# Mutating a minibinder against a Brevundimonas nucleotidyl transferase

The target was a polymerase nucleotidyl transferase domain-containing protein from Brevundimonas, possibly represented here by a single domain. The binder was a helical protein of 85 residues.

Target sequence: MDRPQTLLDQALAAVREERPTARALGVELIGIVGSVARGEARADSDVDIVYDVVGRPTLFDLGAIVVELEDRLGRPVDLIGREAMKPDRWAYMGRDLVVA

Starting binder sequence: MSEEERERVERLDDFLRSVLAKLENGEGDIEEEEEEARKIVERAFRAVSKKGDDEDFKRKFRAFYRFLMKEFDRIKEERRRRRRR

Structure prediction before any mutation:
Amino acid sequence: MDRPQTLLDQALAAVREERPTARALGVELIGIVGSVARGEARADSDVDIVYDVVGRPTLFDLGAIVVELEDRLGRPVDLIGREAMKPDRWAYMGRDLVVA
Amino acid sequence: MSEEERERVERLDDFLRSVLAKLENGEGDIEEEEEEARKIVERAFRAVSKKGDDEDFKRKFRAFYRFLMKEFDRIKEERRRRRRR
């Protein structure tokens, strides 16, 4: 009946679970991009997670969110700031986006 | 995290953001500023590491360092792109 959880399934769940903590720090977690979103992740792949800034997080606050996501997922996480990307790069990268 | 630690982190964050903003405006030597930023963050990490054994804080500090280095890498890529026109 149940199929094995994909890494994408796990990443989406981790984002949803972390979202209230991230919001308290001024960070809105959006979803997954990159190889995990495309179903192309390897055993050593990072999980690429996109965020927006909605408050005033420090770089340390962002690091804290990464650590919590890594603890949930058991693998490296890369947080990617959507607002730091130029519009044409986001238009390209966002095609992979799986919204959590 | 103590109020003192929070204030130290906020001062470091303000300083590093100002360095990144200068570099994004095309000012300064990015390799030199990256090296100086790395030294400052490493000294701060050693001071924190000697004071306590809070592994959770150390992990968060290392993640912060990864973020900072990625910001420098992004600016390097943007400067390379501008040179190619």

The site centred on a target helix presenting the hydrophobic side chains Leu59, Phe60, Leu62, Val66 and Val67, followed by the acidic Glu70 and Asp71. Nearby lay a strand carrying Asp78 and Leu79. The binder met this surface with its first and third helices.

All structures and binding effects described here were computed, and would need experiments to confirm them. Each variant was made from, and compared with, the best design up to that point, called the parent sequence.

## E24R and E78D

With E24R and E78D together, the complex was predicted to form more readily. In the binder's first helix, Glu24 had made no lasting contact, whereas Arg24 lay against target Ala84. In the third helix, Glu78 had only grazed target Lys86, while the shorter aspartate formed a salt bridge with target Arg89.

Elsewhere, binder Phe67 gained contact with target Tyr51, and binder Arg74 paired with the target's Asp78. Either mutation could have supplied the benefit, and both entered the parent sequence.

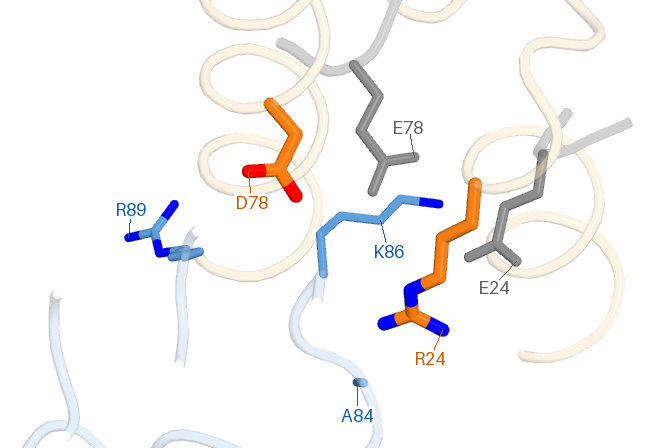
E78D and E24R near target Ala84, Lys86 and Arg89, with old side chains in gray, new ones in orange and target residues in blue. Only one of the repeated predictions is pictured each time, with dashes for its possible hydrogen bonds; only those that persist from model to model count as bonds in the text.

## D13F

By prediction, D13F made binding much weaker. Asp13, in the binder's first helix, had rested against target Thr58 and hydrogen-bonded to the backbone of Leu59. Phenylalanine is much bulkier, and its side chain cannot make that bond. The variant could not be placed on the target with confidence, so lost bonding and crowding remained only plausible explanations. The parent sequence kept Asp13.

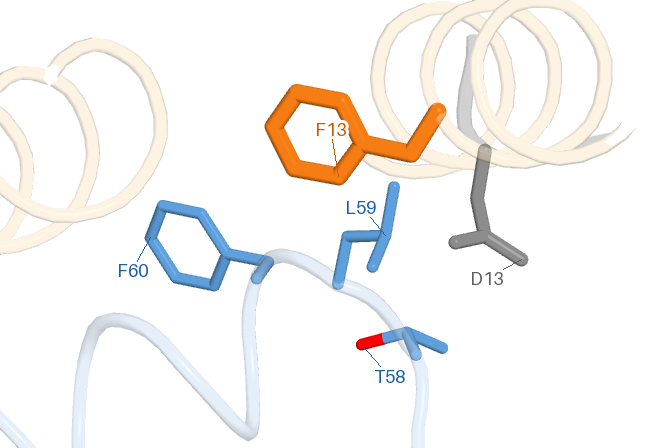
D13F beside target Thr58, Leu59 and Phe60.

## V9M

After V9M, the binder showed a predicted gain in affinity over the parent sequence. Both the old and new side chains, in the first helix, packed against target Phe60, so the contacts alone did not explain the gain. Methionine is longer and more flexible than valine and may have fitted the aromatic ring better. Met9 was carried forward.

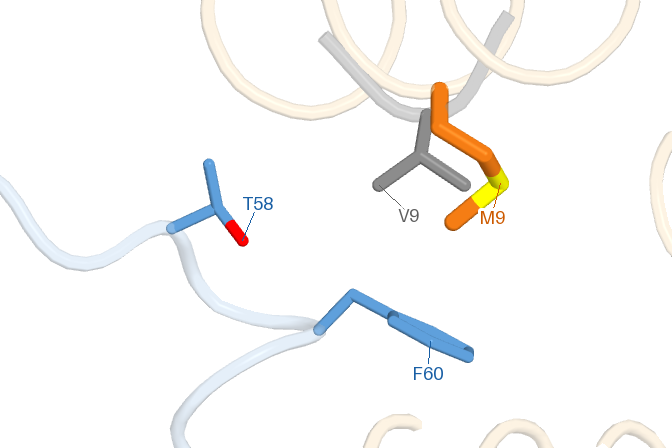
V9M with target Thr58 and Phe60.

## F64M

Upon F64M, the modelled complex formed more readily. Phe64, in the binder's third helix, had lain against target Leu59 and Phe60, and methionine kept both partners. A flexible hydrophobic chain may have settled against them more easily than a rigid ring, though this was an inference. Binder Arg24 also recovered its contact with target Ala84, which came and went between models. Met64 joined the parent sequence.

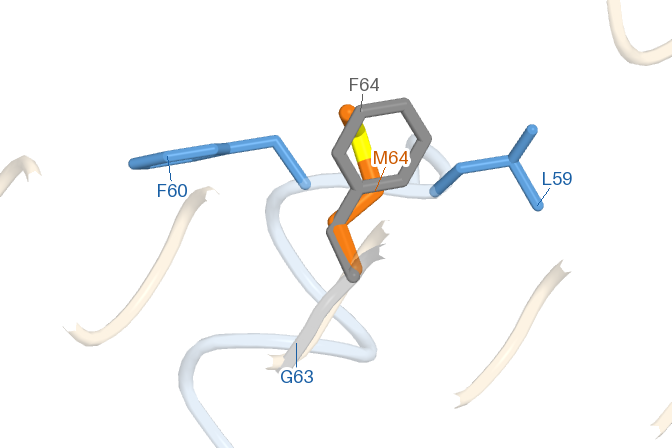
F64M alongside target Leu59, Phe60 and Gly63.

## R17Q, A44T, V48L and D73A

Together, R17Q, A44T, V48L and D73A made predicted binding stronger. Arg17, in the binder's first helix, had hydrogen-bonded to the backbone of target Pro57 and touched Leu59, but it also sat near the positive charge of target Arg56. Neutral glutamine kept the bond and the packing without that like-charge pairing. Binder Leu20 also came into contact with target Leu59.

Positions 44 and 48 in the second helix and 73 in the third had no stable contact with the target before or after. Relief of repulsion was a reasonable explanation, but no variant isolated R17Q. All four mutations were retained.

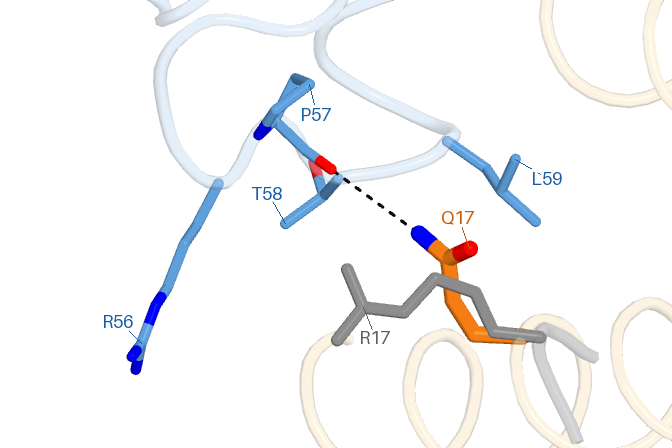
R17Q near target Arg56, Pro57, Thr58 and Leu59.

## R59K

After R59K, the binder's computed affinity was on a par with that of the parent sequence. Lysine, like the arginine it replaced in the third helix, lay against target Val67 and formed a salt bridge with Asp71. Both side chains offer a hydrocarbon stem and a positive tip, which appeared to be enough here. A new contact between binder Asp78 and target Lys86 brought no clear benefit, and Arg59 stayed.

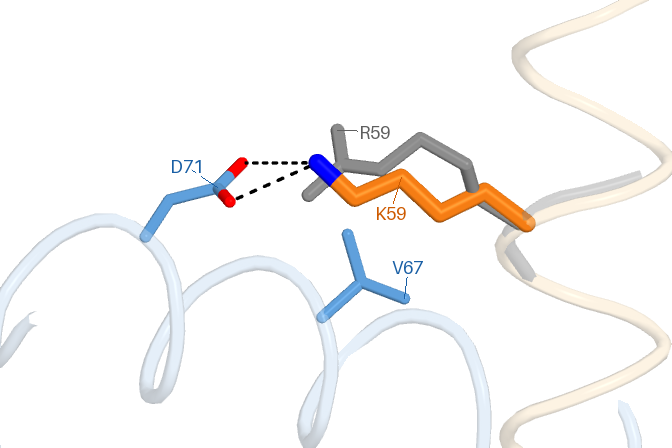
R59K with target Val67 and Asp71.

## M9L

With M9L, the complex was expected to form about as readily as before. Leucine took over methionine's contact with target Phe60, and binder Asp78 again touched target Lys86. Read alongside V9M, this suggested that position 9 favored a hydrophobic side chain with more reach than valine, without needing methionine in particular. The parent sequence kept Met9.

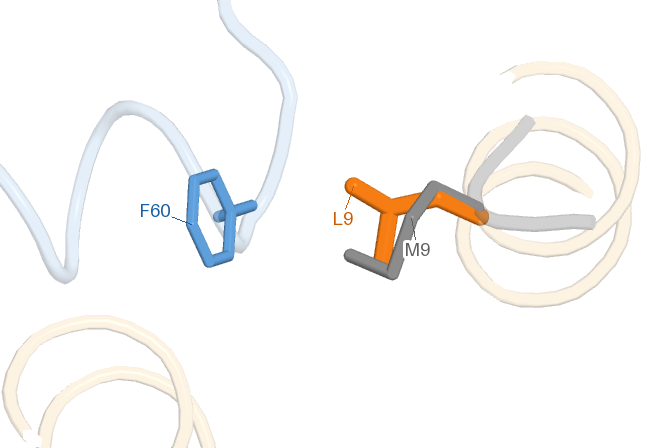
M9L next to target Phe60.

## I30V and K70R

In the prediction, I30V and K70R together left binding essentially unchanged. Position 30, in the binder's second helix, made no persistent target contact with either side chain. Lys70, in the third helix, had formed a salt bridge with target Asp46 and rested against target Asp78.

Arginine kept those interactions, added a salt bridge to that Asp78 and hydrogen-bonded to the backbone of target Val77. Extra polar contacts need not improve binding, since the groups involved must give up interactions with water. Neither mutation was adopted.

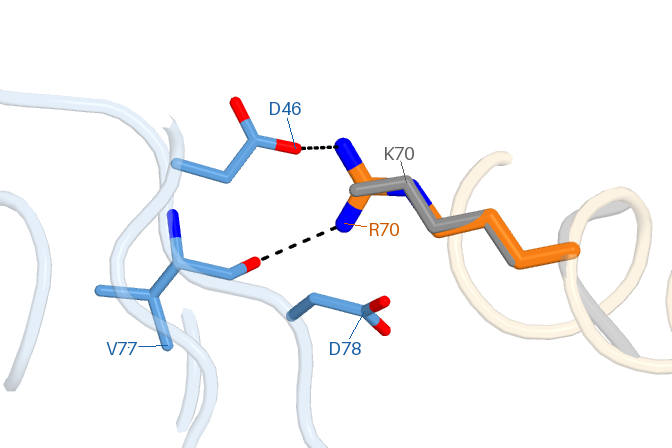
K70R among target Asp46, Val77 and Asp78.

## R66K

After R66K, predicted affinity roughly matched that of the parent sequence. Arg66, in the binder's third helix, had formed a salt bridge with target Glu70, and lysine did the same. As at position 59, either positive side chain seemed to serve. Arg66 remained.

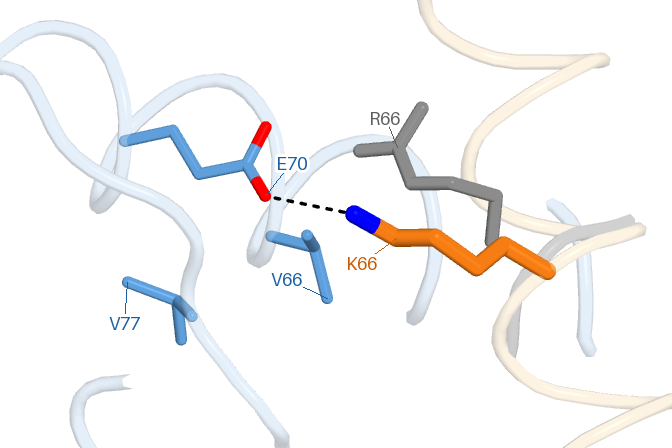
R66K near target Val66, Glu70 and Val77.

## R74M

Upon R74M, the modelled complex formed about as readily as with the parent sequence. The mutation, in the binder's third helix, removed Arg74's salt bridge with target Asp78. Methionine instead lay against target Arg89, with a backbone hydrogen bond to that residue. Meanwhile, binder Lys70 gained a salt bridge with target Asp78, which may have helped offset the loss. Arg74 was kept.

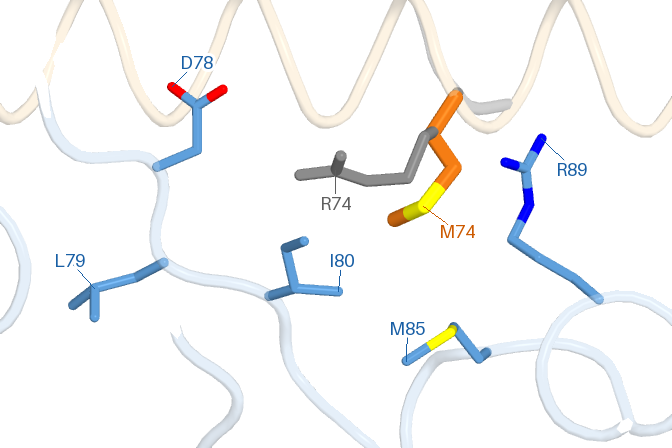
R74M with target Asp78, Leu79, Ile80, Met85 and Arg89.

## K70P

On this prediction, K70P made binding far weaker. The binder lost Lys70's salt bridge with target Asp46, and proline only brushed target Asp78, against which lysine had packed. Proline also lacks the backbone amide hydrogen needed for regular helical bonding, so it may have distorted the third helix, which carried much of the interface. The effects of charge and shape could not be separated. The variant was discarded.

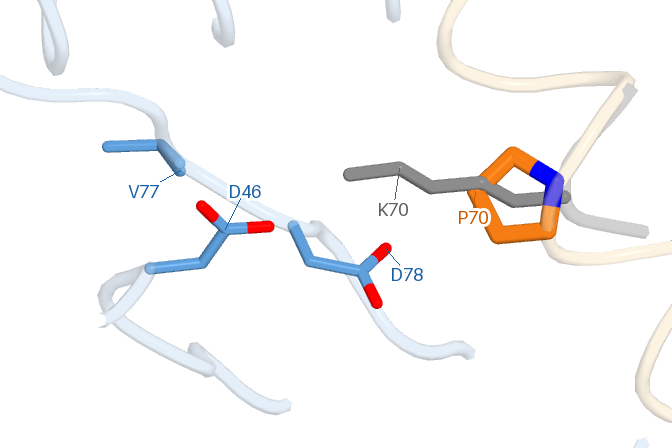
K70P beside target Asp46, Val77 and Asp78.

## D13S, L20K, F67Y and K70E

After D13S, L20K, F67Y and K70E, the binder showed a large predicted loss of affinity relative to the parent sequence. In the first helix, Ser13 preserved aspartate's contact with target Thr58 and its bond to the Leu59 backbone, but Lys20 lost leucine's packing against Leu59. Binder Arg24 also lost a backbone hydrogen bond to target Lys86.

In the third helix, Phe67 had touched target Tyr51, Leu59, Leu62 and Leu79. Tyrosine added a hydrogen bond to Tyr51 but no longer reached Leu79. The glutamate at binder position 70 gave up the salt bridge with target Asp46 and put a negative charge near target Asp78. That charge reversal was a likely contributor, although the blame could not be assigned to one mutation. None was kept.

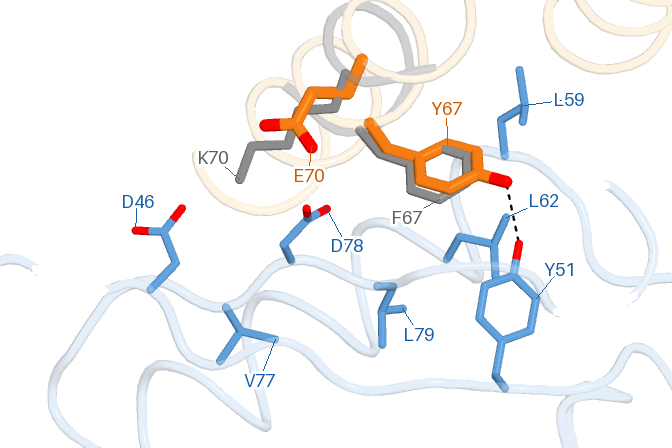
F67Y and K70E with target Asp46, Tyr51, Leu59, Leu62, Val77, Asp78 and Leu79.

## R82L

With R82L, the complex was predicted to form about as readily as before. Arg82, near the end of the binder's third helix, had made only glancing contact with target Lys86, and leucine made no sustained contact. The position appeared to contribute little, and the parent sequence was unchanged.

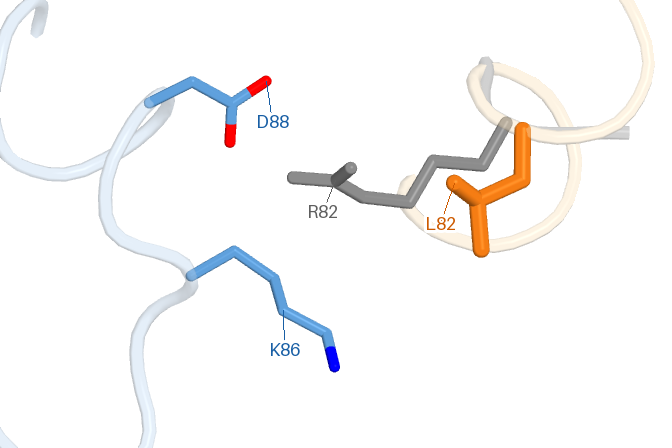
R82L near target Lys86 and Asp88.

## L20Q

By prediction, L20Q made little difference to binding. Glutamine, in the binder's first helix, maintained leucine's contact with target Leu59, and binder Arg74 picked up a contact with target Ile80. Position 20 thus tolerated a neutral polar side chain, perhaps because glutamine's methylene groups could still pack against the target. Leu20 stayed.

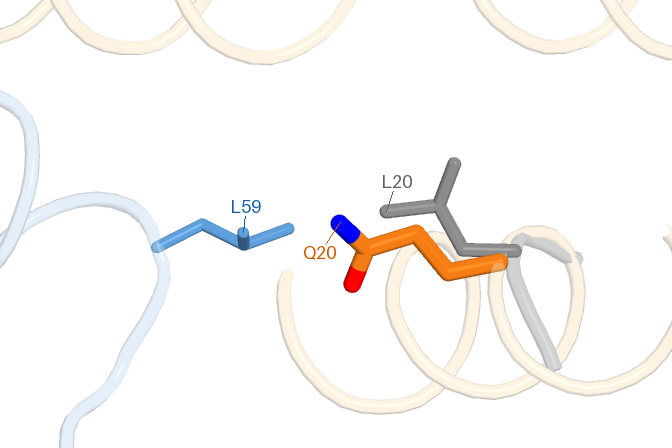
L20Q against target Leu59.

## E71V

After E71V, computed affinity stayed close to that of the parent sequence. Glu71, in the binder's third helix, had scarcely reached target Leu79, and the shorter valine found no steady partner. Binder Arg24 lost its backbone hydrogen bond to target Lys86, suggesting that this bond was dispensable. Glu71 was retained.

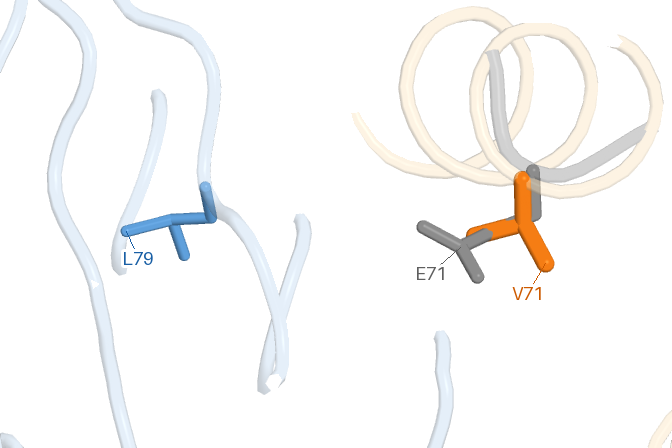
E71V near target Leu79.

## F67H and K70R

Upon F67H and K70R, the modelled complex formed about as readily as with the parent sequence. The smaller, more polar histidine ring at binder position 67 still touched target Leu62 and Leu79 but lost Tyr51 and Leu59. Arg70 again formed salt bridges with target Asp46 and Asp78 and bonded to the Val77 backbone. Histidine may have been tolerated in itself, or arginine may have compensated for it. Neither mutation was carried forward.

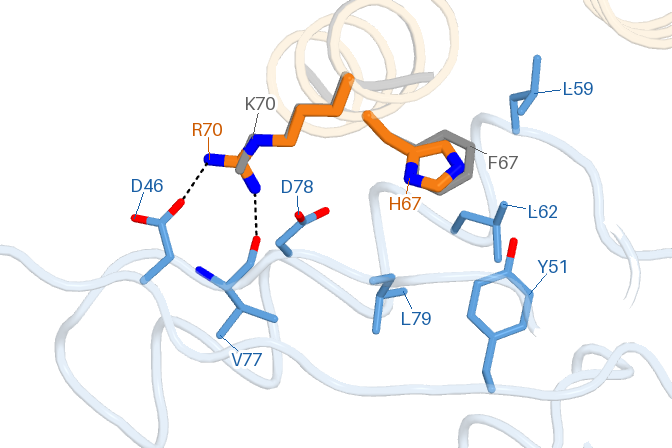
F67H and K70R with target Asp46, Tyr51, Leu59, Leu62, Val77, Asp78 and Leu79.

## The final design

The best design overall carried V9M, R17Q, E24R, A44T, V48L, F64M, D73A and E78D. It was predicted to bind far better than the starting binder, and its interface was modelled with confidence.

Final binder sequence: MSEEERERMERLDDFLQSVLAKLRNGEGDIEEEEEEARKIVERTFRALSKKGDDEDFKRKFRAMYRFLMKEFARIKEDRRRRRRR

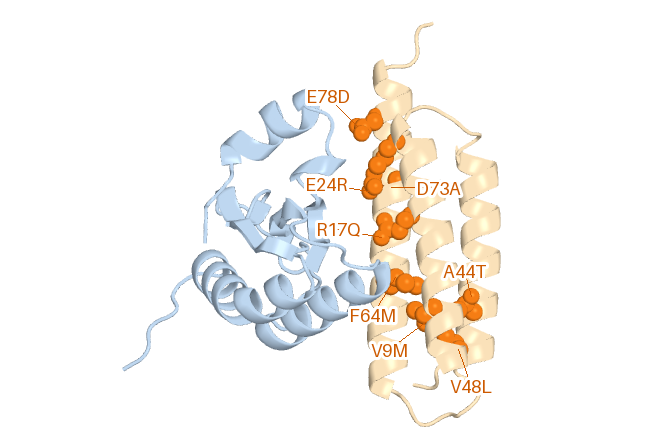
The whole final complex, with the target in pale blue, the binder in pale orange and side chains that differ from the start as orange spheres.

## What the target wanted from a binder

The predictions favored hydrophobic packing around target Leu59 and Phe60, with methionine or leucine at binder position 9 and methionine at 64. Binder Leu16, Leu20, Phe57 and Phe61 completed that patch, while Phe67 extended it toward target Tyr51, Leu62 and Leu79. Beside it, small polar Asp13 and neutral Gln17 hydrogen-bonded to the target's backbone.

Around this core, the models favored complementary charges. Lysine or arginine served at binder positions 59, 66 and 70, facing target Asp71, Glu70 and the Asp46–Asp78 pair, respectively. Binder Glu77 and Asp78 met target Arg89, and Arg24 reached target Ala84 and Lys86. Binder positions 71, 74 and 82 each tolerated a hydrophobic replacement without gaining from it.

The clearest choices to avoid were phenylalanine at binder position 13 and proline at 70. Less certainly, because the evidence came from combined mutations, the predictions also argued against a negative charge at 70 and a positive one at 17.